Scientist: The target is a RelE/ParE family toxin from a type II toxin-antitoxin system in Acidobacteriota. The site is mostly helical, with nearby loop and strand residues, and the binder is an antibody Fv, numbered sequentially along each chain.

Target: MHELPLTADDHSVHSRGADTELAEAREWYAHQREDLDLEFMQSIDDAFSRIVANPHQYPNVYRSLRRCVVHRFPFAIFYELAVDEVKVIAVFHSRRDPERWKSRG

Starting Fv: VH: QVQLVQSGAEVKKPGASVKVSCKVSGYNFLFSSIHWVRQAPGKGLEWMGGFYSGFGEAIYAQKFQGRVTMTEDTSTDTAYMELSSLRSEDTAVYYCATPNNPRISDFAFAPWGQGTLVTVSS VL: QSVVTQPPSVSAAPGQKVTISCSGSSSNIGRYSVSWYQQLPGTAPKLLIYDNNKRPSGIPDRFSGSKSGTSATLGITGLQTGDEADYYCGTYDRSLKIGVFGGGTKLTVL

The two are predicted to dock like this:
Amino acid sequence: MHELPLTADDHSVHSRGADTELAEAREWYAHQREDLDLEFMQSIDDAFSRIVANPHQYPNVYRSLRRCVVHRFPFAIFYELAVDEVKVIAVFHSRRDPERWKSRG
Amino acid sequence: QVQLVQSGAEVKKPGASVKVSCKVSGYNFLFSSIHWVRQAPGKGLEWMGGFYSGFGEAIYAQKFQGRVTMTEDTSTDTAYMELSSLRSEDTAVYYCATPNNPRISDFAFAPWGQGTLVTVSS
Amino acid sequence: QSVVTQPPSVSAAPGQKVTISCSGSSSNIGRYSVSWYQQLPGTAPKLLIYDNNKRPSGIPDRFSGSKSGTSATLGITGLQTGDEADYYCGTYDRSLKIGVFGGGTKLTVL
Repeated sequence: MHELPLTADDHSVHSRGADTELAEAREWYAHQREDLDLEFMQSIDDAFSRIVANPHQYPNVYRSLRRCVVHRFPFAIFYELAVDEVKVIAVFHSRRDPERWKSRG
Repeated sequence: QVQLVQSGAEVKKPGASVKVSCKVSGYNFLFSSIHWVRQAPGKGLEWMGGFYSGFGEAIYAQKFQGRVTMTEDTSTDTAYMELSSLRSEDTAVYYCATPNNPRISDFAFAPWGQGTLVTVSS
Repeated sequence: QSVVTQPPSVSAAPGQKVTISCSGSSSNIGRYSVSWYQQLPGTAPKLLIYDNNKRPSGIPDRFSGSKSGTSATLGITGLQTGDEADYYCGTYDRSLKIGVFGGGTKLTVL
């Protein structure tokens, strides 16, 4: 069981908004099919790993925010780069209103 | 501190509907799921369902499927639970609740609303 | 009946220790975190324990939680008359795909 997002390390921090969105999505997928919540979190962990490995690989999509698409699930991770860390700002369903994450940037 | 404030007690006749509100307030509140749990007099807690704000959809316990509707109004930060075709066994206190910790909450609720007594009698 | 079970009542004297069990299966407690709630008469449930053994801010450390296999336990030490309440465990069940609560345990402090 994880206290912080599954792939957090010394070089990344997550906003309370992003943590809340991850928790809600995990609950949602648990209702849909046995073990789908675990598959979702694995895809999230893989996406975090790609961000940490090369934080500049994804272009800015709004001001300082960058977007990484989560494989298999209709989600994207929105993050920004600080001096020595990745700050995850939001984890949003790709087809929901983009204004919900732009107000955080 | 997040607070959940529910609408007042209701008295209904069999066959009617009731709509209970749950207003969410608090410093730094963030969108999350809002769950509804009821408790008949002298009985235990019964999960009815939850509305998942990030998906704009609800999940209902099978027992209530077809009689319950859970919605939210994001402009007023208010969640609603409507239960139709009321019966005497629907007499209960209805609570709204939200997940405890945005980091690791998995089915743990804090805070809870104060509860709304719905009495169904002829 | 709930798919997770609790004894209907327990009792102990002030100052003593009591434990309350919550028994389930591999589809619920064996797989998912357990939470515990205290419900004083006429009040909403209050979260005592989350994630099996963690206490929210403001809950004294005389309340403890643990999980082993498909069972969970709430421990209360230094029992006080104000602890007299109903206690519920809660978790998720993957087969039913819903949240579940135990049937509740009435604690009497004699």

How should I read the outcomes?

Colleague: Every structure and outcome here is a computed prediction, and none has been measured. Each mutant is built on and compared with the best design so far, the reference.

Scientist: What does heavy L30I/P102Y do?

Colleague: It ranks better and becomes the reference. In CDR-H1, Leu30 rests against target Arg16 and Gly17, and the differently branched Ile30 also reaches Thr20. In CDR-H3, Tyr102 gives up proline's contacts with target Asp19 and Thr20. Elsewhere, heavy Asp106 gains a salt bridge to target Arg26, light Arg31 meets target Leu38, and light Tyr32 hydrogen-bonds to target Asp37. Either change could be responsible.

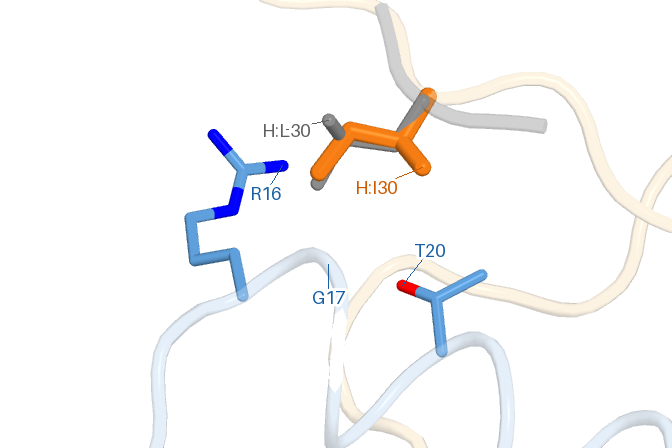
Heavy L30I beside target Arg16, Gly17 and Thr20, with the old side chain gray, the new one orange and target residues blue. Here and below, any dashes link polar atoms that lie close in one sampled model; only those that persist from model to model count as bonds in the text.

Scientist: What about heavy Y52F with light K97L?

Colleague: By the model, this mutant is more likely to bind, so both changes carry forward. In CDR-H2, Phe52 loses tyrosine's hydrogen bond to target His31 but keeps its ring against Glu24, Glu27, Trp28 and His31, so the hydroxyl seems dispensable. In CDR-L3, Leu97, like lysine, makes a backbone hydrogen bond to target His31 and touches His31 and Arg33. These contacts don't explain the gain.

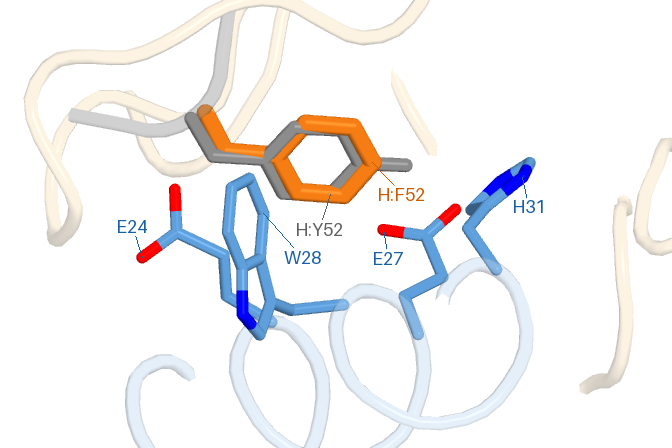
Heavy Y52F among target Glu24, Glu27, Trp28 and His31.

Scientist: And heavy F52L with light L97T?

Colleague: That ranks far worse. No reliable pose emerges, so the new contacts are unknown. Both side chains shrink, which may leave too little surface against target Trp28 and His31.

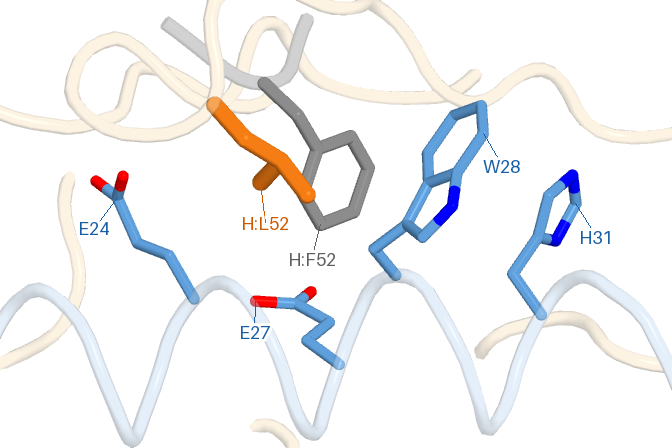
Heavy F52L with target Glu24, Glu27, Trp28 and His31.

Scientist: How does heavy S53N/N101D fare?

Colleague: The model finds it far less likely to bind and cannot place it confidently. In the reference, heavy Ser53 has a backbone hydrogen bond to target Glu24, while Asn101 in CDR-H3 has no lasting contact. Asparagine might disturb CDR-H2, or the acidic helix might repel the new aspartate.

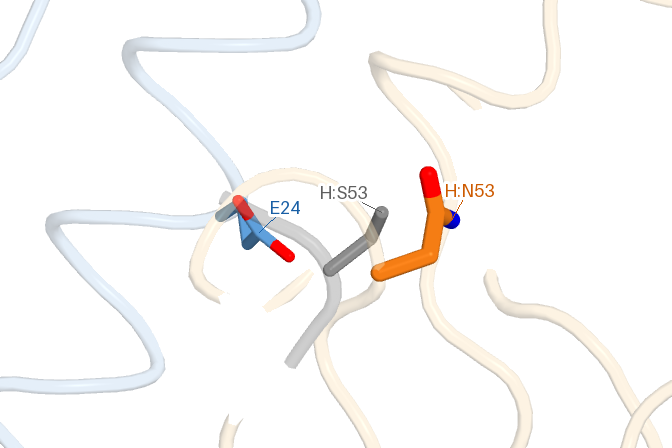
Heavy S53N near target Glu24, laid onto the reference pose.

Scientist: Suppose we combine heavy F52W/E57M with light Y32F/R94Y.

Colleague: The mutant ranks far worse, with no dependable pose. Heavy Phe52 and Glu57 both lie against target Trp28, where a bulkier tryptophan may not fit. Light Phe32 lacks the hydroxyl for bonding to target Asp37, and light Tyr94 cannot replace arginine's salt bridges to target Glu34 and Asp35. No single change can be blamed.

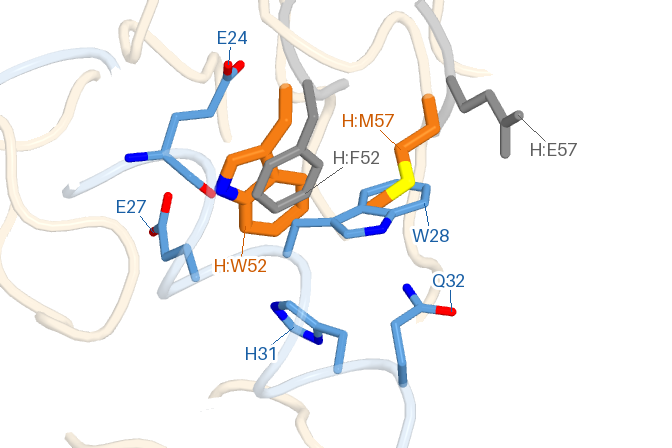
Heavy F52W/E57M laid onto the reference pose, with target Glu24, Glu27, Trp28, His31 and Gln32.

Scientist: What happens with heavy S53G and light L97V?

Colleague: Binding is predicted to be far less likely. Both positions keep their backbone hydrogen bonds, but the shorter light Val97 no longer reaches target Arg33. Heavy Phe52 loses target His31 and light Tyr32 loses its bond to target Asp37, although heavy Ser33 gains a backbone bond to target Glu24. Glycine may also loosen CDR-H2.

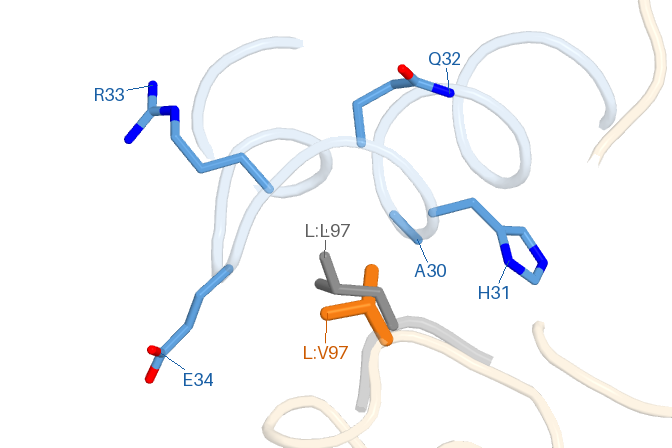
Light L97V beside target Ala30 through Glu34.

Scientist: And heavy F55A with light G30D?

Colleague: It ranks far worse, and its placement is uncertain. Phe55 in CDR-H2 nestles among target Ala25, Trp28, Phe75 and His93, a largely aromatic patch that alanine probably cannot fill. Light Gly30 in CDR-L1 has no stable contact, but its replacement could matter too.

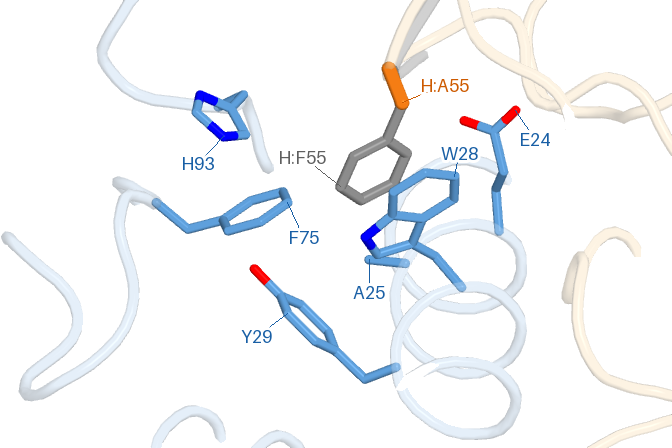
Heavy F55A laid onto the reference pose, near target Ala25, Trp28, Phe75 and His93.

Scientist: What of heavy G54N/F107Y with light Y92G/G99N?

Colleague: This one ranks better and is the new reference. Heavy Asn54 keeps glycine's backbone bonds to target Glu24 and Arg96, adding side-chain hydrogen bonds and packing with both. An amide both donates and accepts, which plausibly suits that oppositely charged pair. Light Asn99 hydrogen-bonds to target His31, which glycine only grazes, and heavy Tyr107 brushes target Ala30, where phenylalanine has no lasting contact. Heavy Pro99 also gains target Glu27.

There are costs. Light Gly92 loses tyrosine's bonds and packing with target Ala30 and His31, and heavy His35 loses its bond to target Glu27. Salt bridges from light Arg31 to target Asp35 and light Arg94 to target Glu34 also go. The credit belongs to the four changes together.

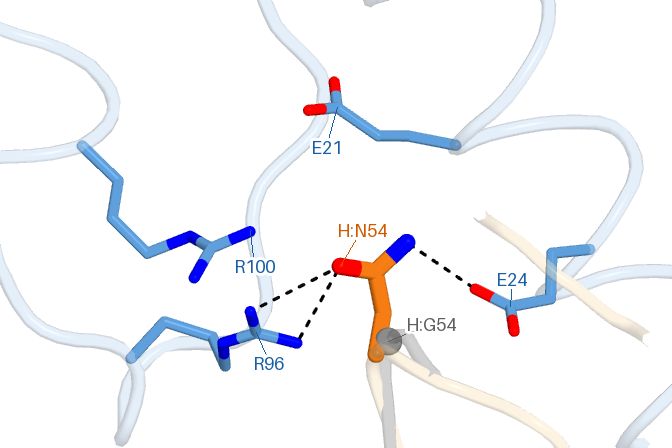
Heavy G54N with target Glu21, Glu24, Arg96 and Arg100.

Scientist: How about heavy F52L with light R31K?

Colleague: It is far less likely to bind, by the model. Heavy Leu52 keeps target Glu24 and Trp28 but loses Glu27. Light Lys31 touches target Leu38, giving up arginine's salt bridge to Asp37 and its closeness to the like-charged Arg26. Other contacts come and go. Both mutants carrying heavy Leu52 fall steeply, suggesting the ring matters, though neither isolates it.

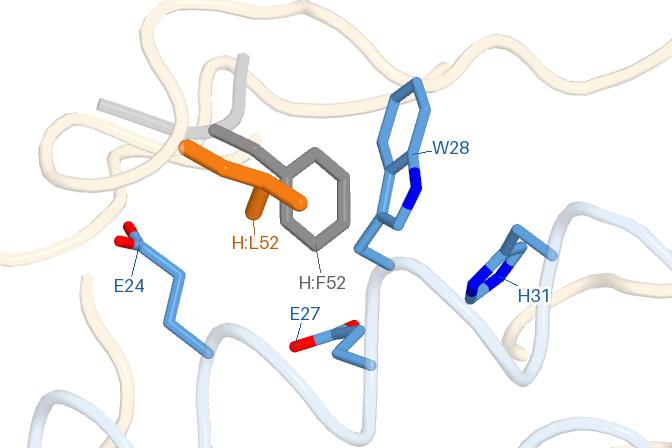
Heavy F52L beside target Glu24, Glu27, Trp28 and His31.

Scientist: What do heavy F55K and light R94K give?

Colleague: A far worse ranking, without a trustworthy pose. Heavy Lys55 would put a charge where the ring meets target Ala25, Trp28 and Phe75. That seems more disruptive than light Lys94, which retains the positive charge facing target Asp35.

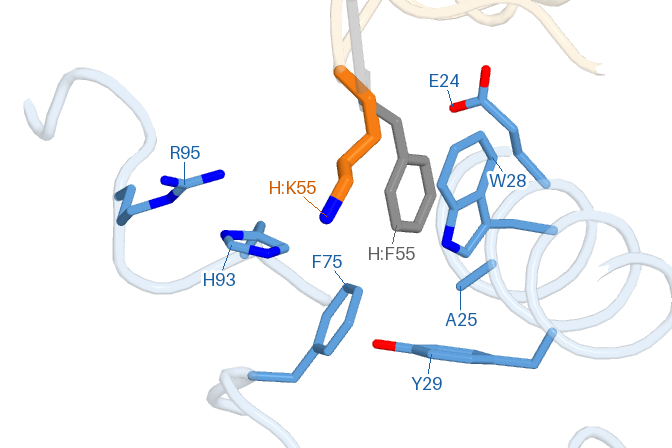
Heavy F55K laid onto the reference pose, near target Ala25, Trp28, Phe75 and His93.

Scientist: And heavy N28Q with light R94Y?

Colleague: The pair ranks worse. In CDR-H1, Gln28 only skims target Arg16, losing asparagine's backbone hydrogen bond. Light Tyr94 still lies against target Glu34 but, being neutral, loses the salt bridge to Asp35. New contacts from heavy Phe31 to target Arg100 and heavy Ile104 to target Leu6 apparently don't compensate.

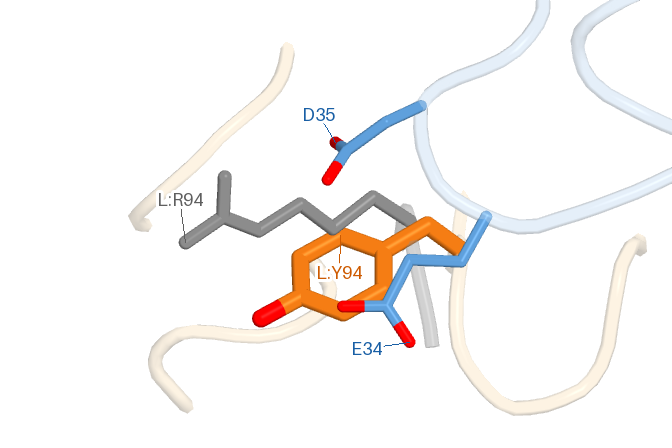
Light R94Y beside target Glu34 and Asp35.

Scientist: Take heavy S32T with light R31S/R94K/L97K.

Colleague: The model rates it less likely to bind. Heavy Thr32 adds target Thr20 to serine's contact with Glu24, but heavy Asn28 and Ile30 lose their hold on target Arg16, and Ile30 also leaves target Thr20. Light Ser31 loses the salt bridge to target Asp37. Both lysines preserve their predecessors' contacts, so the losses in CDR-H1 and CDR-L1 are plausible causes.

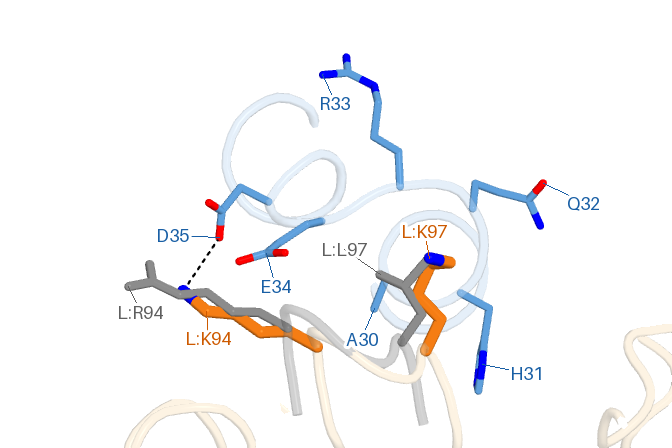
Light R94K/L97K along target Ala30 through Asp35.

Scientist: What about heavy S33G/S53R with light R94Y/L97K?

Colleague: It ranks worse, and the pose shifts. Heavy Gly33 trades serine's hydrogen bond to target Glu27 for a backbone bond to Glu24, while heavy Arg53 keeps its own backbone bond there. Light Tyr94 loses the bridge to target Asp35, and light Lys97 loses target Arg33. Heavy Asn28 and Ile30 let go of target Arg16 as heavy Phe31 settles against target Gly17, Thr20 and Arg104. The shift makes the causes hard to separate.

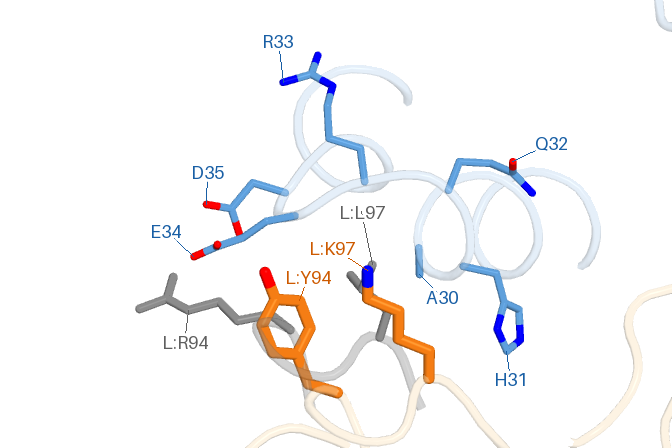
Light R94Y/L97K along target Ala30 through Asp35.

Scientist: How does heavy F52R/F55Y do?

Colleague: Predicted binding is far less likely, and no convincing pose appears. Heavy Arg52 might seem suited to target Glu24 and Glu27, but it removes the ring beside Trp28. Heavy Tyr55 adds a hydroxyl that may not fit near target Ala25 and Phe75.

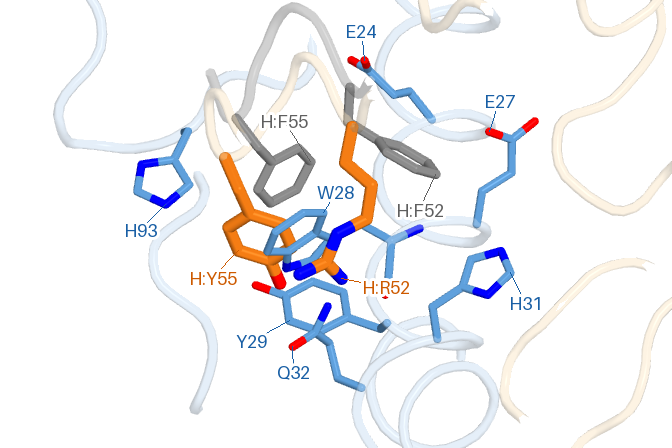
Heavy F52R/F55Y laid onto the reference pose, near target Glu24, Glu27, Trp28, His31 and His93.

Scientist: And heavy I104L/D106N?

Colleague: It ranks about the same, so the reference stays. In CDR-H3, Ile104 leans on target Arg26 and heavy Asp106 forms a salt bridge with it. Heavy Leu104 merely brushes target Leu6 and Ala23, and heavy Asn106 hardly reaches target Arg26. Regained salt bridges to target Glu34 and Asp35, and a hydrogen bond to Glu27, may offset the losses.

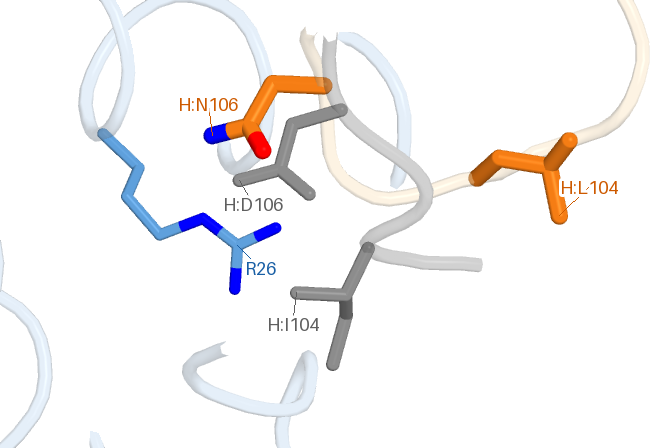
Heavy I104L/D106N beside target Arg26, with the old binder laid onto the new pose.

Scientist: Which design is best overall?

Colleague: The one carrying heavy L30I/Y52F/G54N/P102Y/F107Y and light Y92G/K97L/G99N. It ranks far better than the start, with a confidently predicted interface.

Its sequences: VH: QVQLVQSGAEVKKPGASVKVSCKVSGYNFIFSSIHWVRQAPGKGLEWMGGFFSNFGEAIYAQKFQGRVTMTEDTSTDTAYMELSSLRSEDTAVYYCATPNNYRISDYAFAPWGQGTLVTVSS VL: QSVVTQPPSVSAAPGQKVTISCSGSSSNIGRYSVSWYQQLPGTAPKLLIYDNNKRPSGIPDRFSGSKSGTSATLGITGLQTGDEADYYCGTGDRSLLINVFGGGTKLTVL

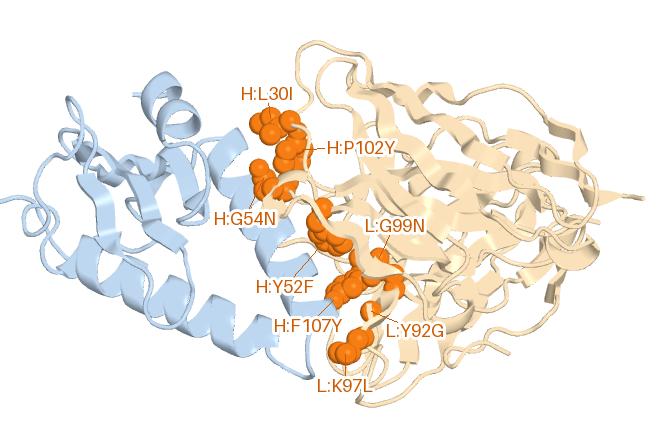
The final complex, with the target pale blue, the binder pale orange and side chains that differ from the start as orange spheres.

Scientist: So what does this target want from a binder?

Colleague: The predictions favor a CDR-H2 with phenylalanines at heavy 52 and 55 around target Trp28, and an amide at heavy 54 linking target Glu24 and Arg96. On one side, heavy Asn28 and Ile30 hold target Arg16. On the other, light Leu97 and Asn99 engage target His31, a positive charge at light 94 meets target Asp35, and light Arg31 and Tyr32 bond to target Asp37. The salt bridge to target Arg26 looks more negotiable.

They disfavor mutants that replace either phenylalanine with the residues tried, alter heavy Ser53, shorten light 97 or put tyrosine at light 94. Because every mutant combines changes, each preference remains an inference.